# Fitting a minibinder to a bacterial methyltransferase

A surface that mixes greasy side chains, charged groups and stretches of backbone poses an awkward chemical problem: a partner must cover the nonpolar parts without leaving polar groups buried and unpaired. Here that surface belonged to a bacterial methyltransferase, and the partner was a 63-residue minibinder. Every structure and binding outcome below was computed, and none was measured.

Target sequence: MIETDAVKMYSVNQKMETKDLIPEFISEVKGFLAEEEGLKLFELAFEACSLGPCLEVGSFCGKSTVYLGIACKIKGKTLFTIDYHRGSEEQQPGQIYFDSDLLDSRTGLIDSFPYFRTTIQKAGLEEVVVPMITKSNVAARDWATPLGLVFVDGGHTLV

Starting binder: MYAILSIARGIFEADPESAELALKLLLKSIEEFIKDASDEEREEYEKMLEEVRELLEEVEKRR

Modelled complex:
């Protein structure tokens, strides 16, 4: 430790507390979200929860949901998610981002919800996350709850 | 009060329909927060409203 103990402890504690709150299995969750992007989502949700619950549009397998959800858990707020869980156009069979792991053999359709549910369970977020398995316009029809944050997933990149 | 009402950074890359609806929900939220806002909070929320409206116009142009 080459800086003053107070300054060094403050900086390290701030950074380590945030990173240490995120479970290590996050690296195994399907999705393109980089760690630095995820930590930024945590910070935004942590601040936004002072105003109200958070909403994520596009949860996929739950990678960003873990970052947002842990912030909501700490602040005692709900994280709503909206995803139809049928994959984007680019994730369908024959498309560039197709992942056969997501194909439900019973229906022949893409289904990301089983992966999402497992992610939420492993992160300890089952009492925090309220998933809405529907299209955005259906969920918005009668929406009345003021939101502290709305996050829209931009596909495979947030930068 | 410095609560951050965040807008997705990848809004131009998001599905325009989902982005539009998310921005509309954010507008509704800010409008509710303004009702009980102090004079200082109101100025900040009004700036946020203007920014969200500009983004919504941008998303609608891309549809």
């Amino acid at each position: 430790m080459i800086e003053t103990d107070a300054v060094k402890m403050y900086s390290v504690n701030q950074k380590m507390e945030t990173k240490d709150l995120i479970p290590e299995f996050i690296s195994e969750v399907k999705g393109f979200l980089a760690e630095e992007e995820g930590l930024k989502l945590f910070e935004l949700a942590f601040e936004a929860c002072s105003l109200g619950p958070c909403l994520e549009v596009g949860s996929f397998c739950g990678k960003s949901t873990v970052y947002l959800g842990i912030a909501c858990k700490i602040k005692g707020k709900t994280l709503f998610t909206i995803d139809y869980h049928r994959g984007s156009e680019e994730q369908q069979p024959g498309q560039i981002y197709f992942d056969s792991d997501l194909l439900d053999s019973r229906t022949g359709l893409i289904d990301s919800f089983p992966y999402f549910r497992t992610t939420i369970q492993k992160a300890g977020l089952e009492e925090v996350v309220v998933p809405m398995i529907t299209k955005s316009n259906v969920a918005a029809r009668d929406w009345a709850t003021p939101l502290g944050l709305v996050f829209v997933d931009g596909g495979h990149t947030l930068v | 009060m410095y609560a951050i009402l965040s807008i997705a950074r990848g809004i131009f890359e998001a599905d325009p329909e989902s982005a539009e609806l998310a921005l509309k929900l954010l507008l509704k939220s800010i409008e509710e927060f303004i009702k009980d806002a102090s004079d200082e909070e109101r100025e900040e929320y009004e700036k946020m409203l203007e920014e969200v409206r500009e983004l919504l116009e941008e998303v609608e142009k891309r549809r």

The starting design could not be placed on the target with confidence.

## Variant 1

Changing S to D at position 18 boosted predicted binding. The binder now had a credible placement, with D18, in its first helix, lying against target V57 and hydrogen bonding to target S136. A carboxylate is a good acceptor for a serine hydroxyl, which may have helped locate the helix. This became the best design so far.

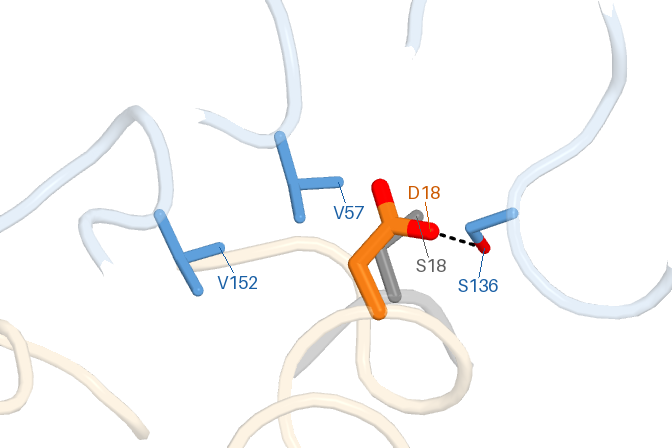
S to D at position 18 near target V57, S136 and V152, with the old side chain gray, the new one orange and target residues blue. The close-ups each come from a single predicted structure, whose polar contacts are dashed; the description keeps to bonds found in a majority of the models.

## Variant 2

The change of L to V at position 25 hurt modelled binding and was dropped. From the first helix, L25 had reached target A140 and W143. Valine kept W143 but traded A140 for L147, while the binder moved and its L21 left target N137. The shorter side chain probably filled this hydrophobic patch less well.

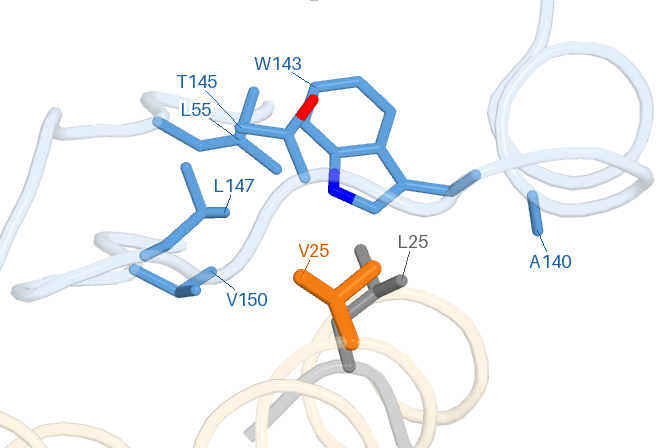
L to V at position 25 among target L55, A140, W143 and L147.

## Variant 3

For S to M at position 29, predicted affinity fell far below the best design so far. S29, further along that helix, had nestled against target P146 and L147 and hydrogen bonded to the L147 backbone. With methionine, no reliable complex emerged. Losing the hydroxyl and adding bulk were both plausible causes, and serine stayed.

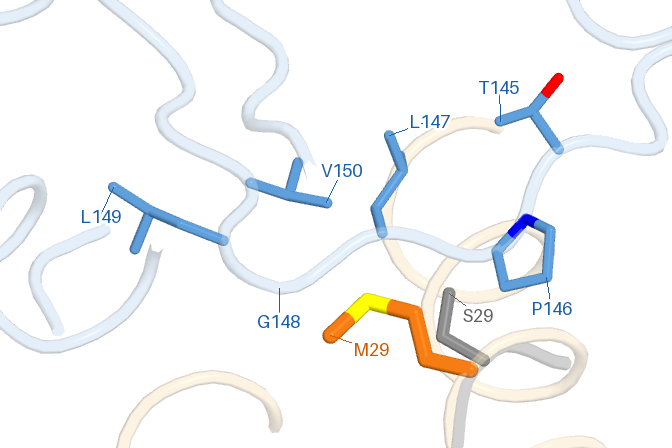
S to M at position 29 beside target P146, L147 and G148.

## Variant 4

With L to F at position 5, S to I at position 6 and F to Y at position 33, the modelled association improved. The binder settled differently. In its strand, L5 had only grazed target L149, whereas F5 lay against L44, A48 and L149 and paired its backbone with G148 and V150. I6 exchanged serine's contact with target L149 for a light touch on V150.

Y33 kept phenylalanine's contacts with target L51, P146 and L147, adding hydrogen bonds to the L51 and P146 backbone. Binder R9 also gained salt bridges to target E37 and D153. All three mutations were carried forward, their shares of the gain unresolved.

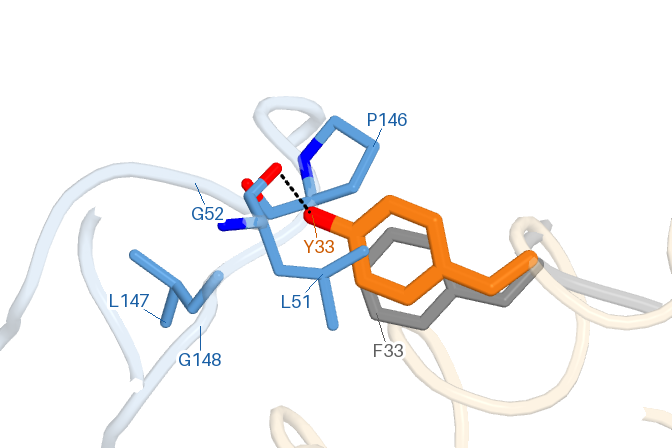
F to Y at position 33 beside target L51, P146 and L147.

## Variant 5

Next came A to S at position 3, A to L at position 22 and L to V at position 26, and predicted binding dropped sharply. S3 remained as peripheral as alanine. In the helix, L22 pressed more firmly on target V57 and V152, and V26 on V150, but binder R9 lost its salt bridge to target D153 and hydrogen bonds to F32 and G154. Tighter local packing may have disturbed the fit elsewhere. None was kept.

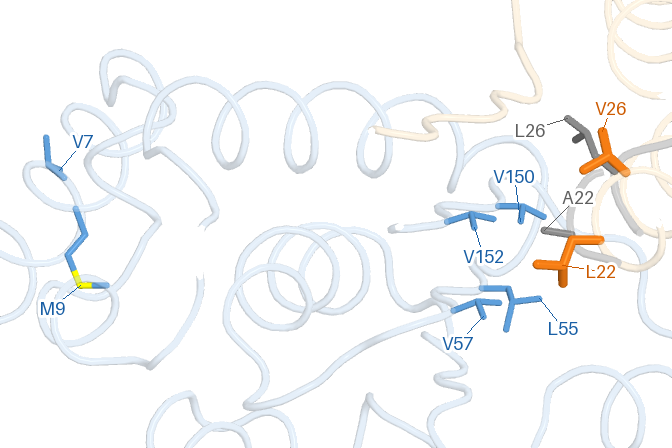
A to L at position 22 and L to V at position 26 near target V57, V150 and V152.

## Variant 6

For R to Y at position 9, the model expected binding to hold. This loop arginine had formed salt bridges with target E37 and D153 and backbone hydrogen bonds with V152, G154 and G155. Tyrosine merely brushed that region, while binder A3 and F5 gained contact with target L51. Either that compensated, or the polar network was worth less than it appeared. Arginine stayed.

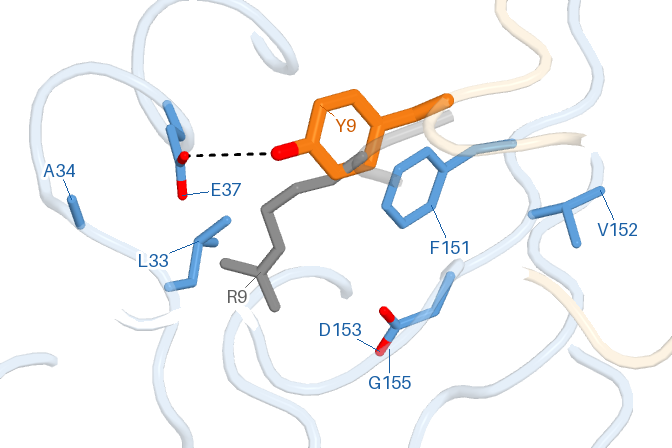
R to Y at position 9 near target L33, E37, V152 and D153.

## Variant 7

Mutating E to L at position 13 and S to W at position 29 greatly reduced predicted binding. Loop residue E13 had only skimmed target G154 and G155, whereas S29 had bonded to the L147 backbone. The new complex could not be modelled confidently, and both were discarded. The methionine result made tryptophan the likelier cause, though it was not tested alone.

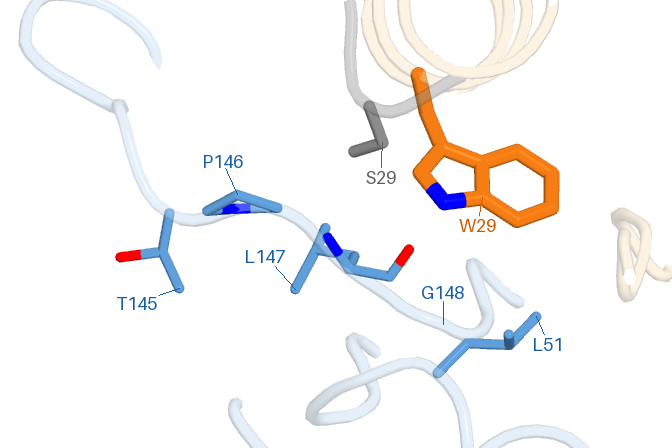
S to W at position 29 beside target T145, P146 and L147.

## Variant 8

The combination of I to K at position 4, G to A at position 10 and E to R at position 31 was neutral for modelled binding. I4 had rested on target L51, but lysine found no lasting partner. The faint contact at position 10 moved from target G154 to V152, and position 31 stayed clear of the target. The binder repositioned and its R9 lost hydrogen bonds, so the contacts did not explain the tie. Nothing was adopted.

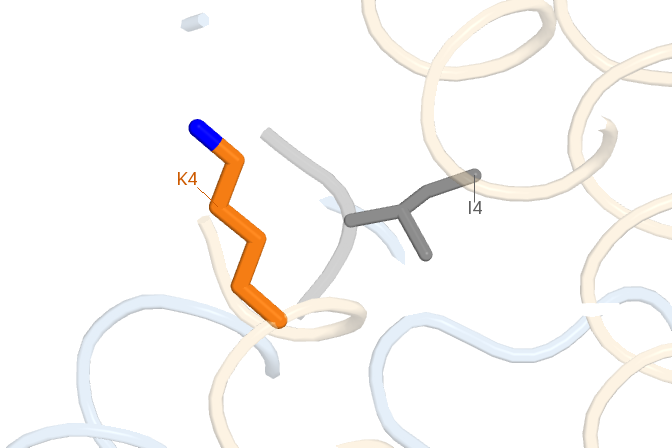
I to K at position 4, with the old binder laid onto the new pose and no target residue close enough to draw.

## Variant 9

With A to G at position 3, predicted affinity stayed level with the best design so far. Alanine had lightly touched target A48, L51 and G148, and glycine was similarly loose against E47 and L51. The methyl group apparently contributed little, but alanine was retained.

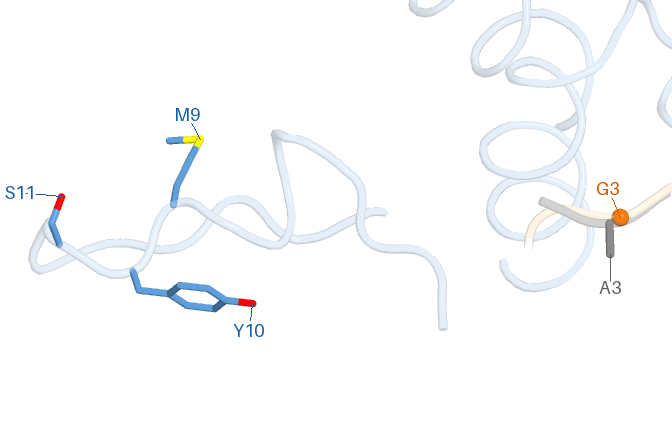
A to G at position 3, with target M9, Y10 and S11.

## Variant 10

With L to A at position 21, the association seemed to improve in the model. Both residues lay against target S136, but binder L25, a helical turn away, now regained target A140. Trimming a bulky hydrophobe beside a polar residue may have let the helix sit closer. Alanine was carried forward.

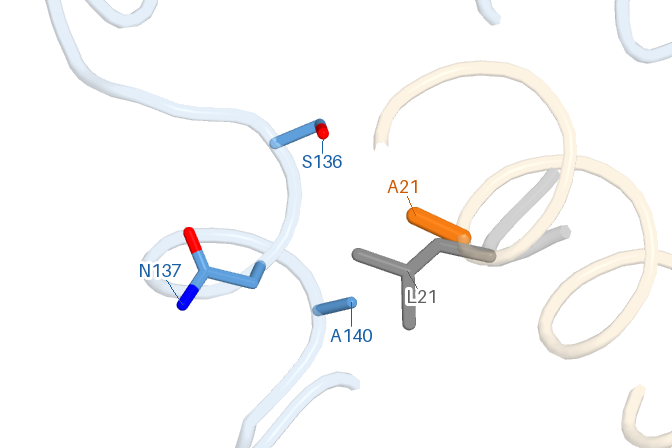
L to A at position 21 facing target S136, N137 and A140.

## Variant 11

This variant tried F to M at position 5, I to F at position 7 and Y to F at position 45, and predicted binding held steady. F5 and I7 had paired with the target strand and covered L41, L44, L149 and F151 between them. M5 only grazed G148, and F7 lay on V152. However, binder I6 picked up target L44, A8 reached F151, and F45 in the second helix closed on L51. Neighbors seemingly made up the losses, and the mutations were not kept.

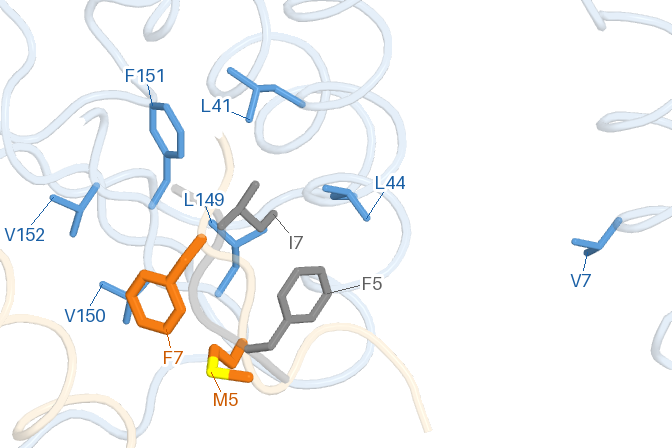
I to F at position 7 and F to M at position 5 near target L41, L44 and L149 through V152.

## Variant 12

For A to L at position 8, R to K at position 9 and Y to E at position 33, the model expected binding to fall steeply. Neither L8 nor K9 held onto the target, so arginine's salt bridges disappeared. E33 scarcely reached target L51 and lost tyrosine's hold on P146 and L147. Since replacing R9 had been tolerated once, exchanging that ring for a charge was a reasonable suspect. All three were rejected.

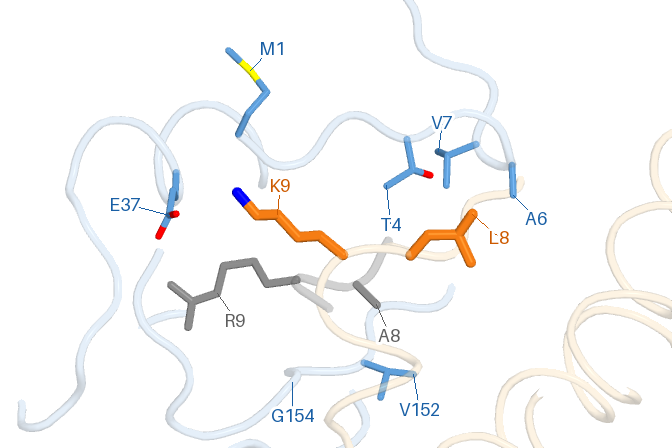
R to K at position 9 and A to L at position 8 near target E37, V152 and G154.

## Variant 13

Changing A to P at position 3, L to I at position 25 and S to T at position 29 raised predicted binding. Proline sat firmly on target L51, where alanine had made only glancing contacts nearby. I25 added target L55 to A140 and W143, and T29 preserved the hydrogen bond to the L147 backbone. Binder K28 gained bonds to the target backbone at A140 and R141, although Y33 lost its bond to P146. The set, which plausibly improved packing without sacrificing the hydroxyl, was carried forward.

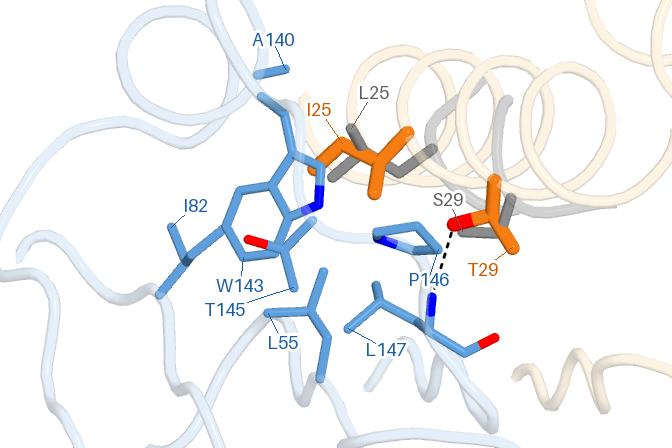
L to I at position 25 and S to T at position 29 among target L55, A140, W143, P146 and L147.

## Variant 14

The pair M to Q at position 1 and A to E at position 14 helped modelled binding. M1 had covered target E47, A48 and L51, while Q1 lay on S50 and L51. E14 gave up alanine's faint contacts around target G154. Binder I4 gained target L44, but R9 lost T157 and E17 lost a hydrogen bond to S136. These contacts offered no clear explanation. Both mutations were kept.

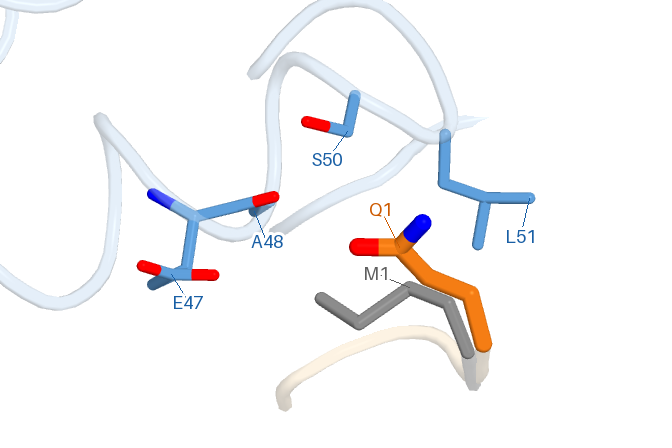
M to Q at position 1 beside target E47, A48, S50 and L51.

## Variant 15

With I to V at position 4, L to E at position 26 and Y to N at position 33, predicted affinity declined drastically, leaving no trustworthy placement. By now the binder strand had slid by a residue, so that I4 paired with target G148 and V150 and covered L44, A48 and L149. L26 had lightly touched target V150, and Y33 had covered L51, P146 and L147. Each mutation removed hydrophobic surface, and any could have contributed. None was retained.

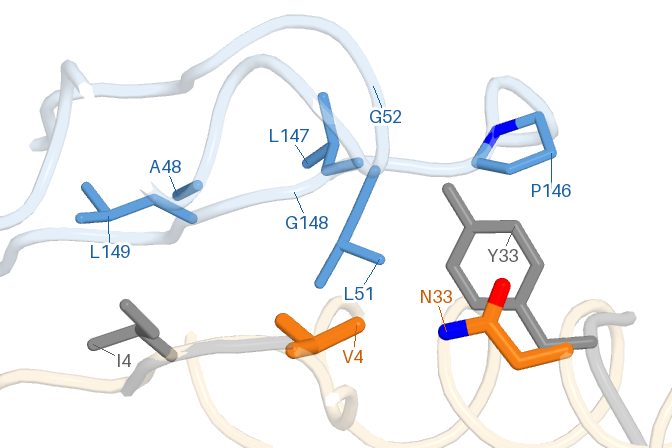
I to V at position 4 and Y to N at position 33 near target A48, L51, P146 and L149.

## Variant 16

With I to F at position 25, the modelled association deteriorated. The ring kept target L55, A140 and W143 and also reached I82 and A139, but binder F5 lost target V152. Taken with the valine result, this suggested a pocket suited to a mid-sized aliphatic residue, whatever extra contacts a ring could make. Isoleucine stayed.

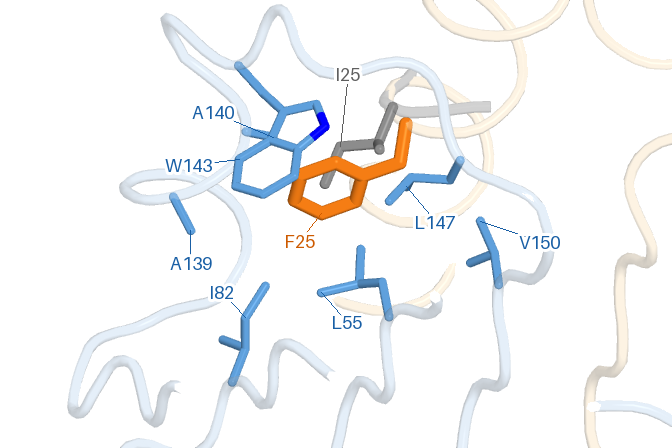
I to F at position 25 among target L55, I82, A139, A140 and W143.

## Variant 17

This variant tried I to A at position 11, D to H at position 15 and R to L at position 63, and predicted binding rose. A11 loosened isoleucine's contact with target G154, while H15 settled there, where aspartate had made no stable contact. Binder A8 gained target D153, and position 63 remained off the interface. Removing a negative charge near the acidic D153 may have helped, though this was not isolated. All three were carried forward.

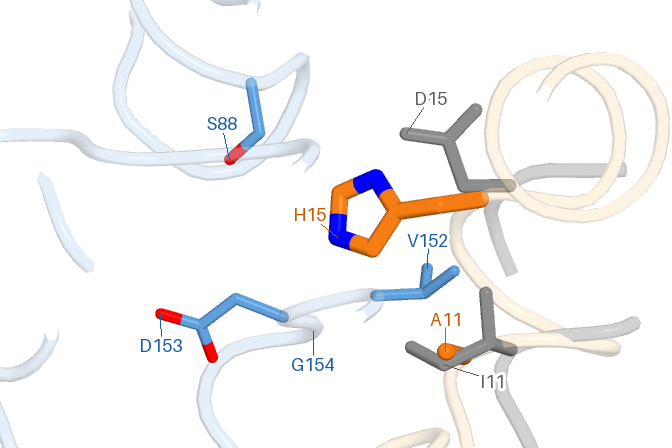
I to A at position 11 and D to H at position 15 near target V152, D153 and G154.

## Variant 18

For H to N at position 15, K to W at position 28 and T to F at position 29, the model expected binding to fall. N15 only brushed target D153 and G154. W28 spread over target W143 through P146 but lost lysine's hydrogen bonds to the A140, R141 and W143 backbone. F29 added target V150 but lost the bond to L147. Aromatic contact apparently did not repay the lost hydrogen bonds, and the set was dropped.

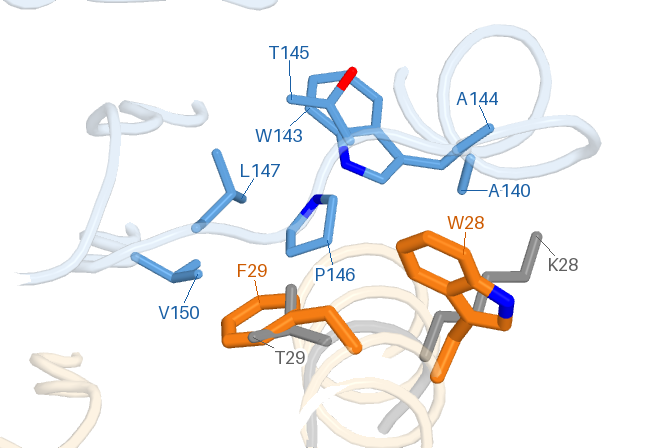
K to W at position 28 and T to F at position 29 along target A140, W143, P146 and L147.

## Variant 19

Changing P to Q at position 3 cut predicted binding severely. Glutamine only skimmed target L51, where proline had sat firmly. The binder moved, and although its Y2 and I4 reached L51, I4 lost target A48, L149 and its backbone pairing with G148. Proline may have been holding the start of the strand in place, and it was retained.

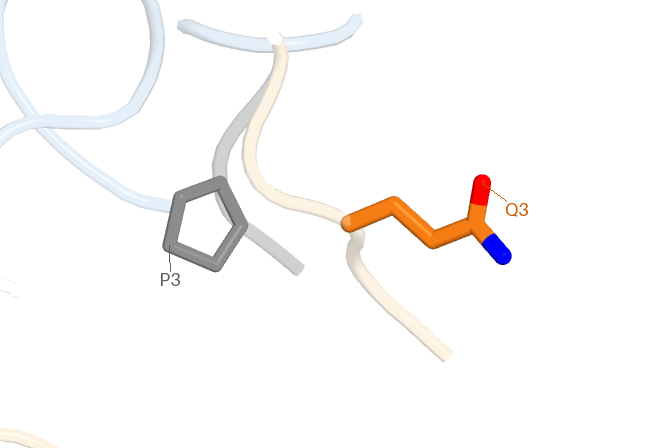
P to Q at position 3, with the old binder laid onto the new pose and no target residue close enough to draw.

## The final design

The best design overall was variant 17, with a confidently modelled interface and predicted binding far better than at the start.

Final binder: QYPIFIIARGAFEEHPEDAEAALKILLKTIEEYIKDASDEEREEYEKMLEEVRELLEEVEKRL

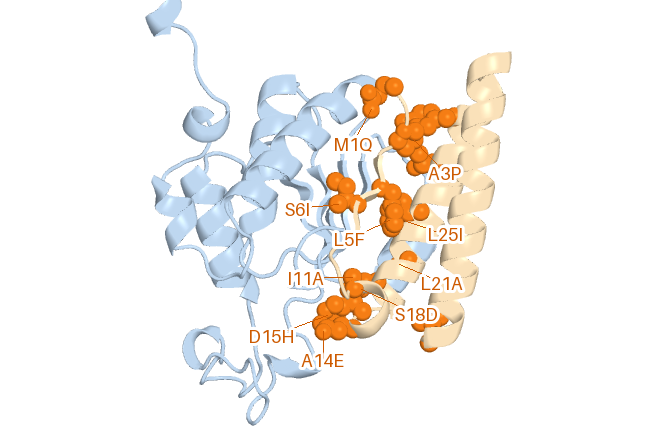
The whole final complex, with the target pale blue, the binder pale orange and side chains that differ from the start as orange spheres.

## What this target wants

The predictions favored a hydrophobic strand paired with the target backbone from G148 to V152. Binder I4 and I6 supplied that pairing, extended by A8, and covered target L41, L44, A48, L149 and F151, while F5 and I7 lay against V152. Just before the strand, proline on target L51 was much preferred to glutamine.

Along the first helix, the predictions favored aspartate at position 18 for target S136, a small residue at 21, and leucine or isoleucine at 25 for the patch around A140 and W143. The target backbone from A140 to L147 seemed best served by hydrogen bond donors: lysine at 28 and serine or threonine at 29. An aromatic ring at 33 covered target L51, P146 and L147.

The things to avoid, on these predictions, were valine or phenylalanine at 25, bulky residues at 29 and, less certainly because other mutations came with them, smaller polar residues at 33. Extra contacts alone were a poor guide, especially when they came at the cost of hydrogen bonds to the target backbone.